The target was a phytanoyl-CoA dioxygenase family protein from Bacteroidota.

Target sequence: MLAGIEAVLGREYKLSSLNYRAAKPGKGHQKLHVDWKNTVVNGAYQVCNSIWLLDDFTESNGSTRIVPKTHKLNRLPDEVMADPNDKHPDEIRIIAPAGSVFIFNSHVWHGGTTNLTDKDRRSIHSYFCNRAQPQQIDQSRYITEETLHRIGERGRYILAV

Starting minibinder: MTKKEKLQIKFMQKLQDAFASFLESGDFKSAIKEFREVVDEFEKELDENDEKFSKFIIFKIED

Co-folded model of the target and the binder:
């Protein structure tokens, strides 16, 4: 996992947030979007996401859609597509069993899809950013003394605590 | 601070602790198991009709 984050962001990164995300039955659709709207110069990507699959991701249960290679365009979906809610001809789904971890450069065009099943599709998102950027959640404000005392220098560096 | 806000913070702290354990061990299977245990522990709060809990996304600044 962290080698993949480093490949996208370089060595100077930190955890920005940990999020629980579940596509509820009948929910989950999102228009295609990016996690960083400013122009990327010289491949200086600022954000990278990783998804921990707590349930299987299938074609029918709200799996994430991604349009490969769009992180290189410096174009937003609504600048190119008439409607970013539409299916993109090149989009793919993250299809993998529960227990998998998927890593993607969050400048890529991506979004959720509708969960057509009757069960939640659960995930944890560990979202990373360049150390120059503010964390979405200030990890140091919330970390417990027990957790803080248990982690070493690398863990403190990555959490920015 | 409300009862709901305290539960949201506790949930986030438990996720953070599970992730911190992964940073020390590098053990993906243990991390997945711990994440599931935390989610199961808070299942009632995550599944209740309160839209903020039932959609969630606890502690997101965006979205």
């Amino acid at each position: 996992m962290l080698a993949g984050i480093e490949a996208v962001l370089g060595r100077e990164y930190k955890l920005s947030s940990l999020n629980y995300r579940a596509a509820k039955p009948g929910k989950g659709h999102q228009k295609l979007h990016v996690d960083w709207k400013n122009t990327v110069v010289n491949g200086a990507y600022q954000v990278c996401n990783s998804i921990w699959l707590l349930d299987d991701f299938t074609e029918s249960n709200g799996s994430t859609r991604i349009v490969p290679k769009t992180h290189k365009l410096n174009r937003l979906p609504d600048e190119v597509m008439a409607d970013p809610n539409d299916k993109h001809p090149d989009e793919i789904r993250i299809i993998a069993p529960a227990g998998s971890v998927f890593i993607f450069n969050s400048h890529v065009w991506h979004g959720g899809t509708t969960n057509l099943t009757d069960k939640d599709r659960r995930s944890i998102h560990s979202y990373f950013c360049n150390r120059a950027q503010p964390q979405q959640i200030d990890q140091s404000r919330y970390i417990t003394e027990e957790t803080l005392h248990r982690i070493g220098e690398r863990g403190r560096y990555i959490l920015a605590v | 601070m409300t009862k709901k806000e305290k539960l949201q913070i506790k949930f986030m702290q438990k996720l953070q602790d599970a992730f911190a354990s992964f940073l020390e061990s590098g053990d993906f299977k243990s991390a997945i198991k711990e994440f599931r245990e935390v989610v199961d522990e808070f299942e009632k709060e995550l599944d209740e009709n309160d839209e903020k809990f039932s959609k969630f996304i606890i502690f997101k600044i965006e979205d």

All structures and binding changes described here were computed, and none was measured in the lab.

Round 1 combined p.Met12Tyr in the binder's first helix, where methionine lay against target Tyr142, with p.Phe28Ser in its second, where phenylalanine touched target Met1, Trp52 and Val101. Carrying both, the binder was predicted to bind like the starting design, which remained the running best. Tyr12 added hydrogen bonds to target Gln139 and the Leu18 backbone, while Ser28 retained only Trp52. A gain and a loss may have cancelled.

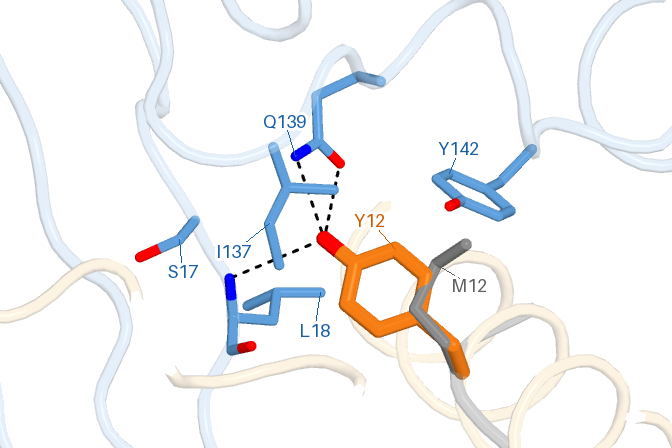
Binder p.Met12Tyr near target Leu18, Gln139 and Tyr142, with the old side chain gray, the new one orange and target residues blue. These views use one predicted model apiece and draw its polar contacts as dashes; only those that persist from model to model count as bonds in the text.

Round 2 tried p.Phe35Trp in the second helix, beside target Trp52 and Ile124, and two loop substitutions: p.Phe59Ile, which grazed target Asn19 and Ile137, and p.Ile61Leu, which had no lasting partner. Introduced into the running best, they produced a predicted loss in binding. Trp35 kept the same neighbors, Ile59 left Asn19, and Leu61 reached target Arg141 and Tyr142. The contacts did not explain the loss.

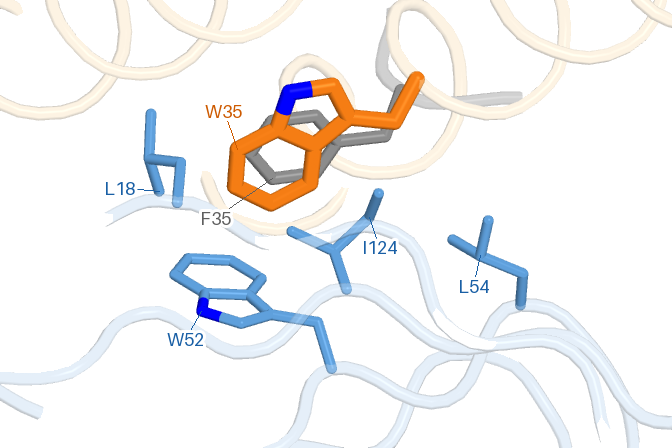
Binder p.Phe35Trp near target Trp52 and Ile124.

Round 3 paired p.Ile61Val with p.Glu24Arg in the first helix, where glutamate touched target Ile151 and hydrogen-bonded to the Gly152 backbone. The change was neutral for predicted binding. Arg24 lost that bond but rested against target Arg150 and Ile151, and Val61 stayed unengaged. The bond appeared dispensable.

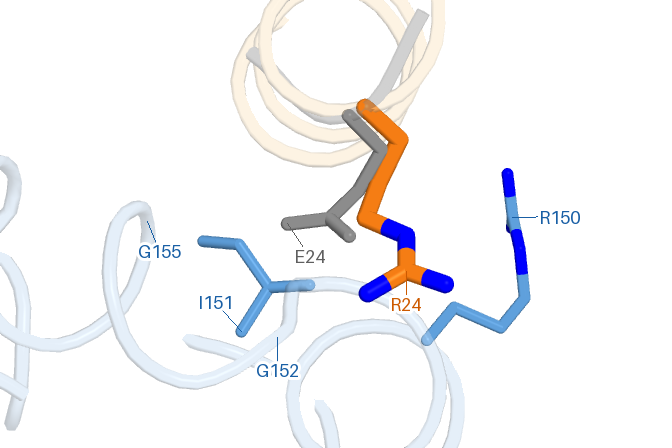
Binder p.Glu24Arg near target Arg150, Ile151 and Gly152.

Round 4 made p.Phe19Met in the first helix, whose ring met target Met1, Leu15, Leu18, Trp52, Ser126 and Leu159, and p.Leu46Ala in the second, beside target Tyr20. Modelled binding held steady against the running best. Met19 kept only Leu18 and Trp52, and Ala46 lost contact. A flexible nonpolar side chain was apparently enough in this largely hydrophobic patch.

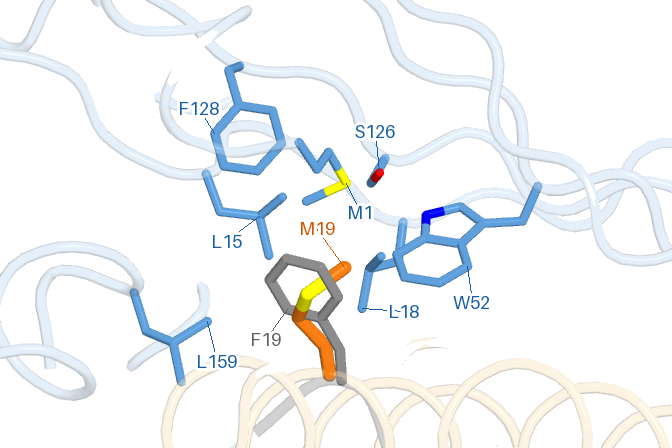
Binder p.Phe19Met near target Leu18, Trp52 and Leu159.

Round 5 brought together p.Phe22Leu (first helix, on target Met1 and Trp52), p.Ile32Thr (second helix, on target Trp52 and Gly99) and p.Lys60Leu (loop, unengaged). The set was unfavorable for predicted binding. The binder shifted position, Leu22 lost Met1, and both Thr32 and binder Phe19 left Trp52. Smaller side chains may have loosened the hydrophobic cluster there.

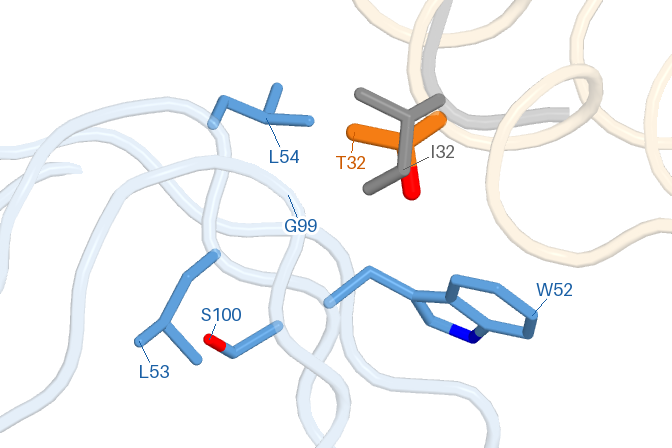
Binder p.Ile32Thr near target Trp52, Leu54 and Gly99.

Round 6 joined p.Lys60Gln to p.Asp17Gln in the first helix, where aspartate hydrogen-bonded to target Thr147 and formed a salt bridge with Arg150. With these substitutions, the binder was expected to bind like the running best. Gln17 hydrogen-bonded to target Glu146 and leaned on Arg150, while Gln60 brushed target Arg21. The new polar contact may have offset the lost charge pair.

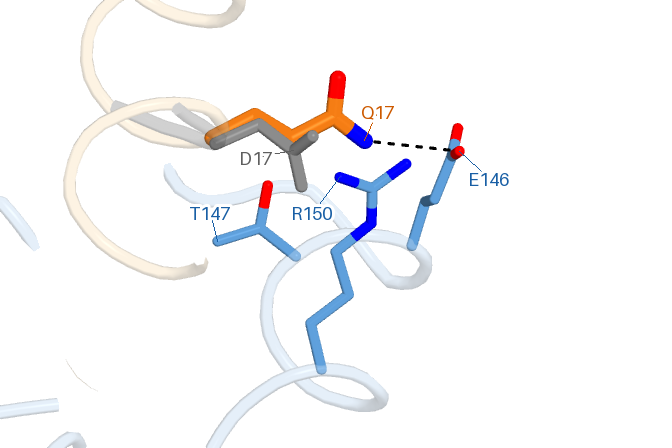
Binder p.Asp17Gln near target Glu146, Thr147 and Arg150.

Round 7 combined p.Phe22Leu with p.Lys60Val and with p.Val39Thr, a second-helix position beside target Tyr20. Placed in the running best, they produced a loss in computed binding. Thr39 added target Leu54, and Val60 formed a backbone hydrogen bond with Tyr20. As in round 5, however, Leu22 lost target Met1 and binder Phe19 left target Trp52. The repetition cast suspicion on removing the Phe22 ring, though it was never tested alone.

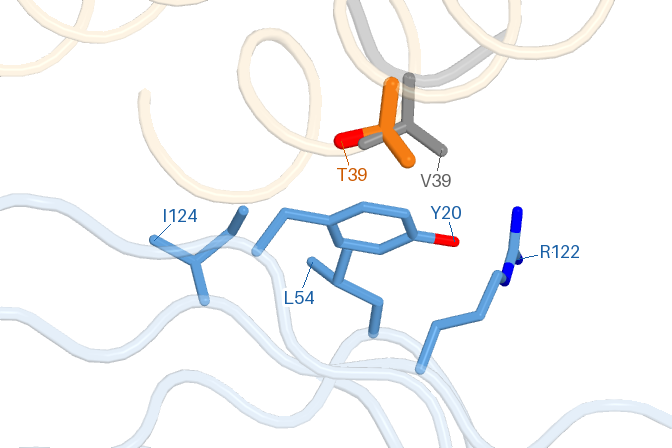
Binder p.Val39Thr near target Tyr20 and Leu54.

Round 8 tested p.Ile32Met, on target Trp52 and Gly99, with p.Phe59Leu, loosely beside target Asn19 and Ile137. The change was predicted to be neutral for binding. Met32 kept both partners, probably because it remained large and nonpolar, and Leu59 only skimmed the target strand from Leu18 to Tyr20.

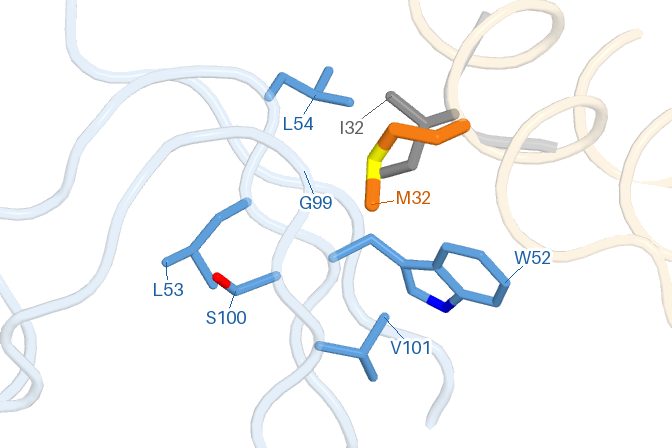
Binder p.Ile32Met near target Trp52 and Gly99.

Round 9 made p.Arg36Lys in the second helix and p.Phe56Asp in the loop. The arginine had touched target Leu54 and hydrogen-bonded to its backbone but sat near the like-charged target Arg122, and the phenylalanine had no stable partner. Predicted binding improved, and this design became the running best. Lys36 still touched Leu54, without the hydrogen bond or the close approach to Arg122, and Asp56 formed a salt bridge with target Arg21. Better charge matching at either site could have been responsible.

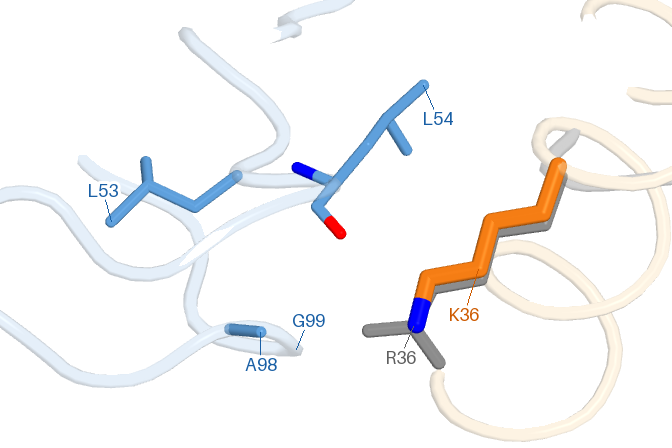
Binder p.Arg36Lys near target Leu54 and Gly99.

Round 10 paired p.Ser21Glu in the first helix, where serine hydrogen-bonded to target Arg150, with p.Phe53Gln in the loop, at the edge of target Lys24. The pair was neutral for modelled binding. Glu21 formed a salt bridge with Arg150, and Gln53 stayed peripheral. Exchanging one polar link for another seemed to add little.

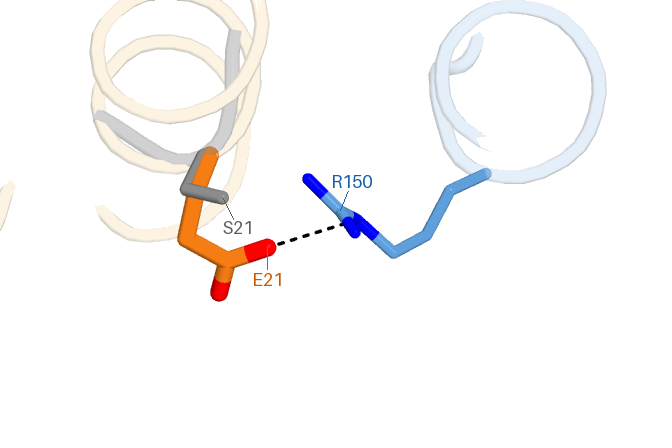
Binder p.Ser21Glu beside target Arg150.

Round 11 combined p.Met12Tyr, on target Tyr142, with p.Glu24Val, by target Ile151 and Gly152, and p.Ile57Gly in the loop, where isoleucine touched target Tyr20 and shared a backbone hydrogen bond with it. Carrying these, the binder was predicted to bind better, and it became the running best. Tyr12 nestled among target Leu18, Ile137, Gln139 and Tyr142, with the same hydrogen bonds as in round 1, while Val24 made only faint contact. The loop changed register, with Gly57 bonding backbone to backbone with target Ala22 and binder Phe59 doing so with Tyr20. Tyrosine's ring and hydroxyl and glycine's flexibility were both plausible contributors, but neither was isolated.

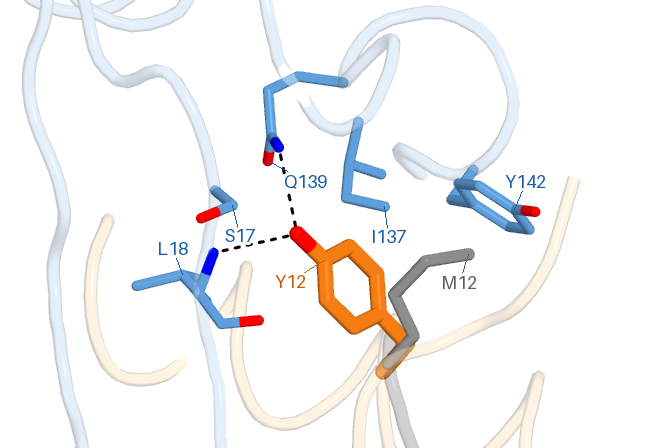
Binder p.Met12Tyr near target Leu18, Ile137, Gln139 and Tyr142.

Round 12 tried p.Phe11Leu in the first helix, against target Tyr20, and p.Gly57Arg, at the backbone link to target Ala22. Introduced into the running best, they produced a predicted loss in binding. Leu11 fell out of contact, Arg57 sat near the positive target Arg21, and the loop's backbone bonds to Ala22 and Tyr20 disappeared. Charge repulsion, disrupted pairing or the missing ring could each have contributed.

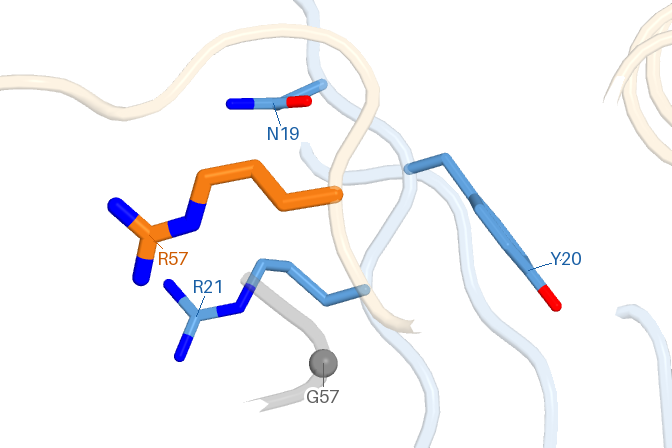
Binder p.Gly57Arg near target Asn19, Tyr20 and Arg21, with the old binder overlaid on the new pose.

Round 13 paired p.Val39Thr, on target Tyr20, with p.Lys55Glu in the loop, which grazed target Lys24. The change was neutral for computed binding. Thr39, shaped much like valine, kept Tyr20, and Glu55 made a backbone-mediated hydrogen bond with target Lys27. This made threonine a less likely cause of the loss in round 7.

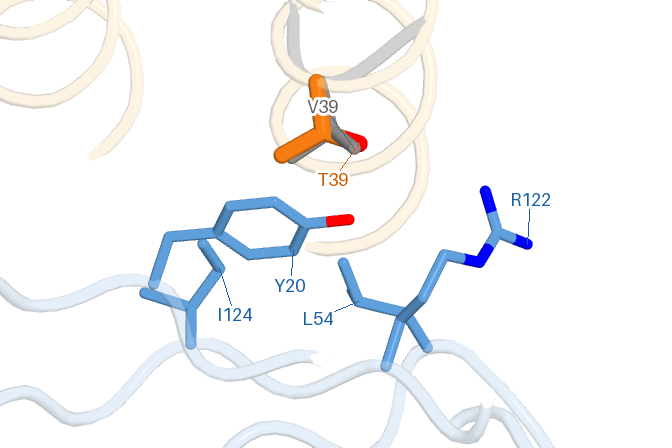
Binder p.Val39Thr near target Tyr20 and Ile124.

Round 14 combined p.Phe19Met, in the hydrophobic patch around target Leu18 and Trp52, with p.Ile32Tyr, on target Trp52 and Gly99, and p.Phe53Leu, by then on target Tyr20. Predicted binding held steady. Met19 kept only Leu18, Tyr32 lay against target Leu54, Ala98 and Gly99, and Leu53 retained Tyr20. Positions 19 and 32 could evidently both leave Trp52, so losing those contacts was probably not the whole explanation for rounds 5 and 7.

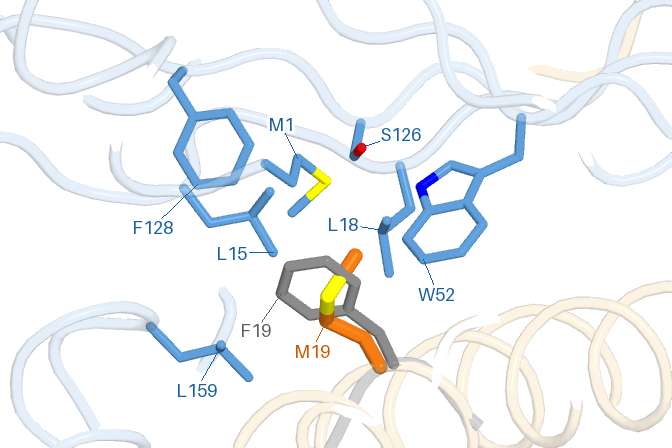
Binder p.Phe19Met near target Met1, Leu18 and Trp52.

Round 15 made p.Leu23Gln (first helix, on target Ile158), p.Ala31Leu (second helix, on target Trp52) and p.Lys60Phe (loop, by target Asn19 and Arg21). The set was unfavorable for modelled binding. Gln23 touched target Gly155 instead, Leu31 stayed on Trp52, and Phe60 disengaged. Binder Phe19 lost Trp52 and binder Phe22 lost target Met1. Added polarity at 23 or bulk at 31 may have disturbed the cluster.

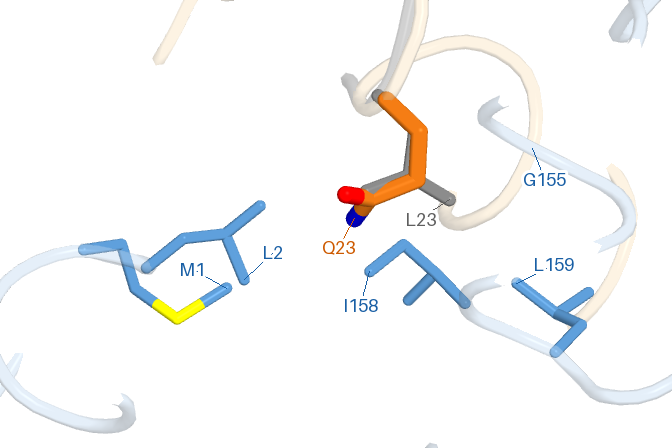
Binder p.Leu23Gln near target Gly155 and Ile158.

Round 16 combined the loop substitutions p.Phe53Leu, on target Tyr20, and p.Lys55Glu, near target Lys24. Carrying both, the binder was expected to bind like the running best. Leu53 preserved the nonpolar contact, and Glu55 merely brushed target Lys24 and Lys27, probably too loosely for its charge to matter.

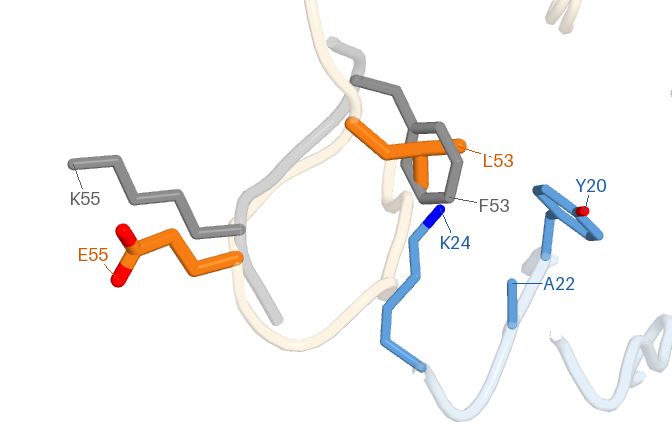
Binder p.Phe53Leu and p.Lys55Glu near target Tyr20, Ala22 and Lys24.

Round 17 changed the first helix with p.Leu15Glu, lightly touching target Leu18 and Ile124, and p.Ala20Ile, against target Ile151. Added to the running best, they produced a loss in predicted binding. Glu15 pressed on Leu18, and Ile20 spread to target Thr147, Arg150 and Leu159. Placing a charge against a nonpolar surface may have been costly, or isoleucine may have crowded its site.

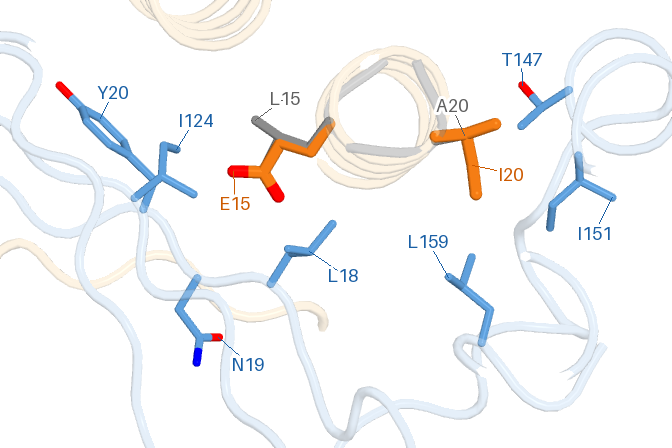
Binder p.Ala20Ile and p.Leu15Glu near target Leu18, Ile124, Thr147 and Ile151.

Round 18 combined p.Ile9Val (first helix, on target Tyr142), p.Ser21Gln (hydrogen-bonded to target Arg150) and p.Phe59Ile (paired with target Tyr20). The change was predicted to hurt binding. Val9 and Ile59 kept their partners, but Gln21 only rested on Arg150, and binder Asp17 lost its backbone hydrogen bond to that arginine. Weaker anchoring there was one possible cause, although p.Phe59Ile had also been part of the loss in round 2.

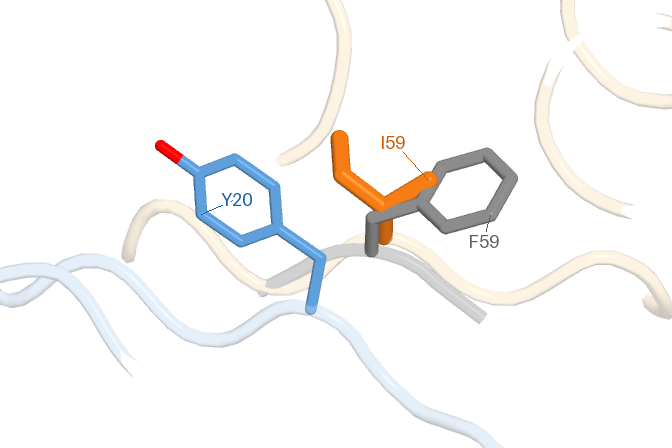
Binder p.Phe59Ile beside target Tyr20.

The best design overall came from round 11 and carried p.Met12Tyr, p.Glu24Val, p.Arg36Lys, p.Phe56Asp and p.Ile57Gly. It was predicted to bind better than the start, with a confidently modelled interface.

Final sequence: MTKKEKLQIKFYQKLQDAFASFLVSGDFKSAIKEFKEVVDEFEKELDENDEKFSKDGIFKIED

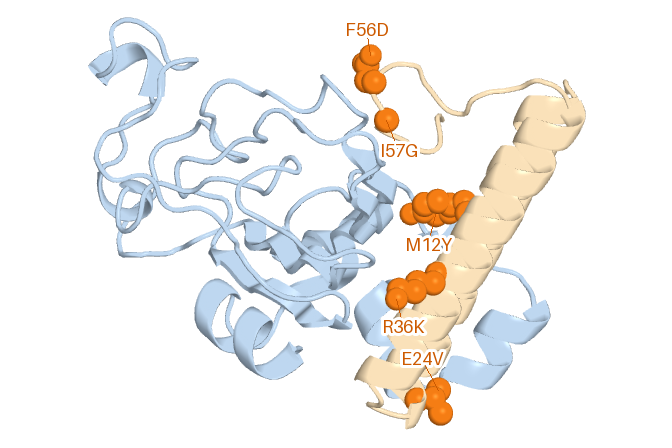
The final complex, with the target pale blue, the binder pale orange and side chains that differ from the start as orange spheres.

The predictions favored a hydrophobic binder face over target Met1, Trp52 and Ile158, built from Phe19, Phe22, Leu23, Phe28, Ala31, Ile32 and Phe35. Methionine was tolerated at 19, and methionine or tyrosine at 32, whereas both designs with leucine at 22 fell back. Along the binder's first helix, the favored design placed Tyr12, Gln13 and Gln16 to hydrogen-bond with the target's Gln139 to Ile143 stretch, and Asp17 and Ser21 to engage target Arg150. In the loop, it had glycine at 57 and backbone pairing with target Tyr20 and Ala22, with binder Phe11 and Phe59 against the Tyr20 ring.

Near target Arg21 and Arg122, the predictions leaned toward acidic partners and away from arginine, although the Asp56 salt bridge seen in round 9 was absent from the final model. They also argued against a charge at binder position 15, a polar residue at 23, extra bulk at 20, 31 or 35, and isoleucine at 59. Because every round changed several residues together, each of these preferences remained an inference.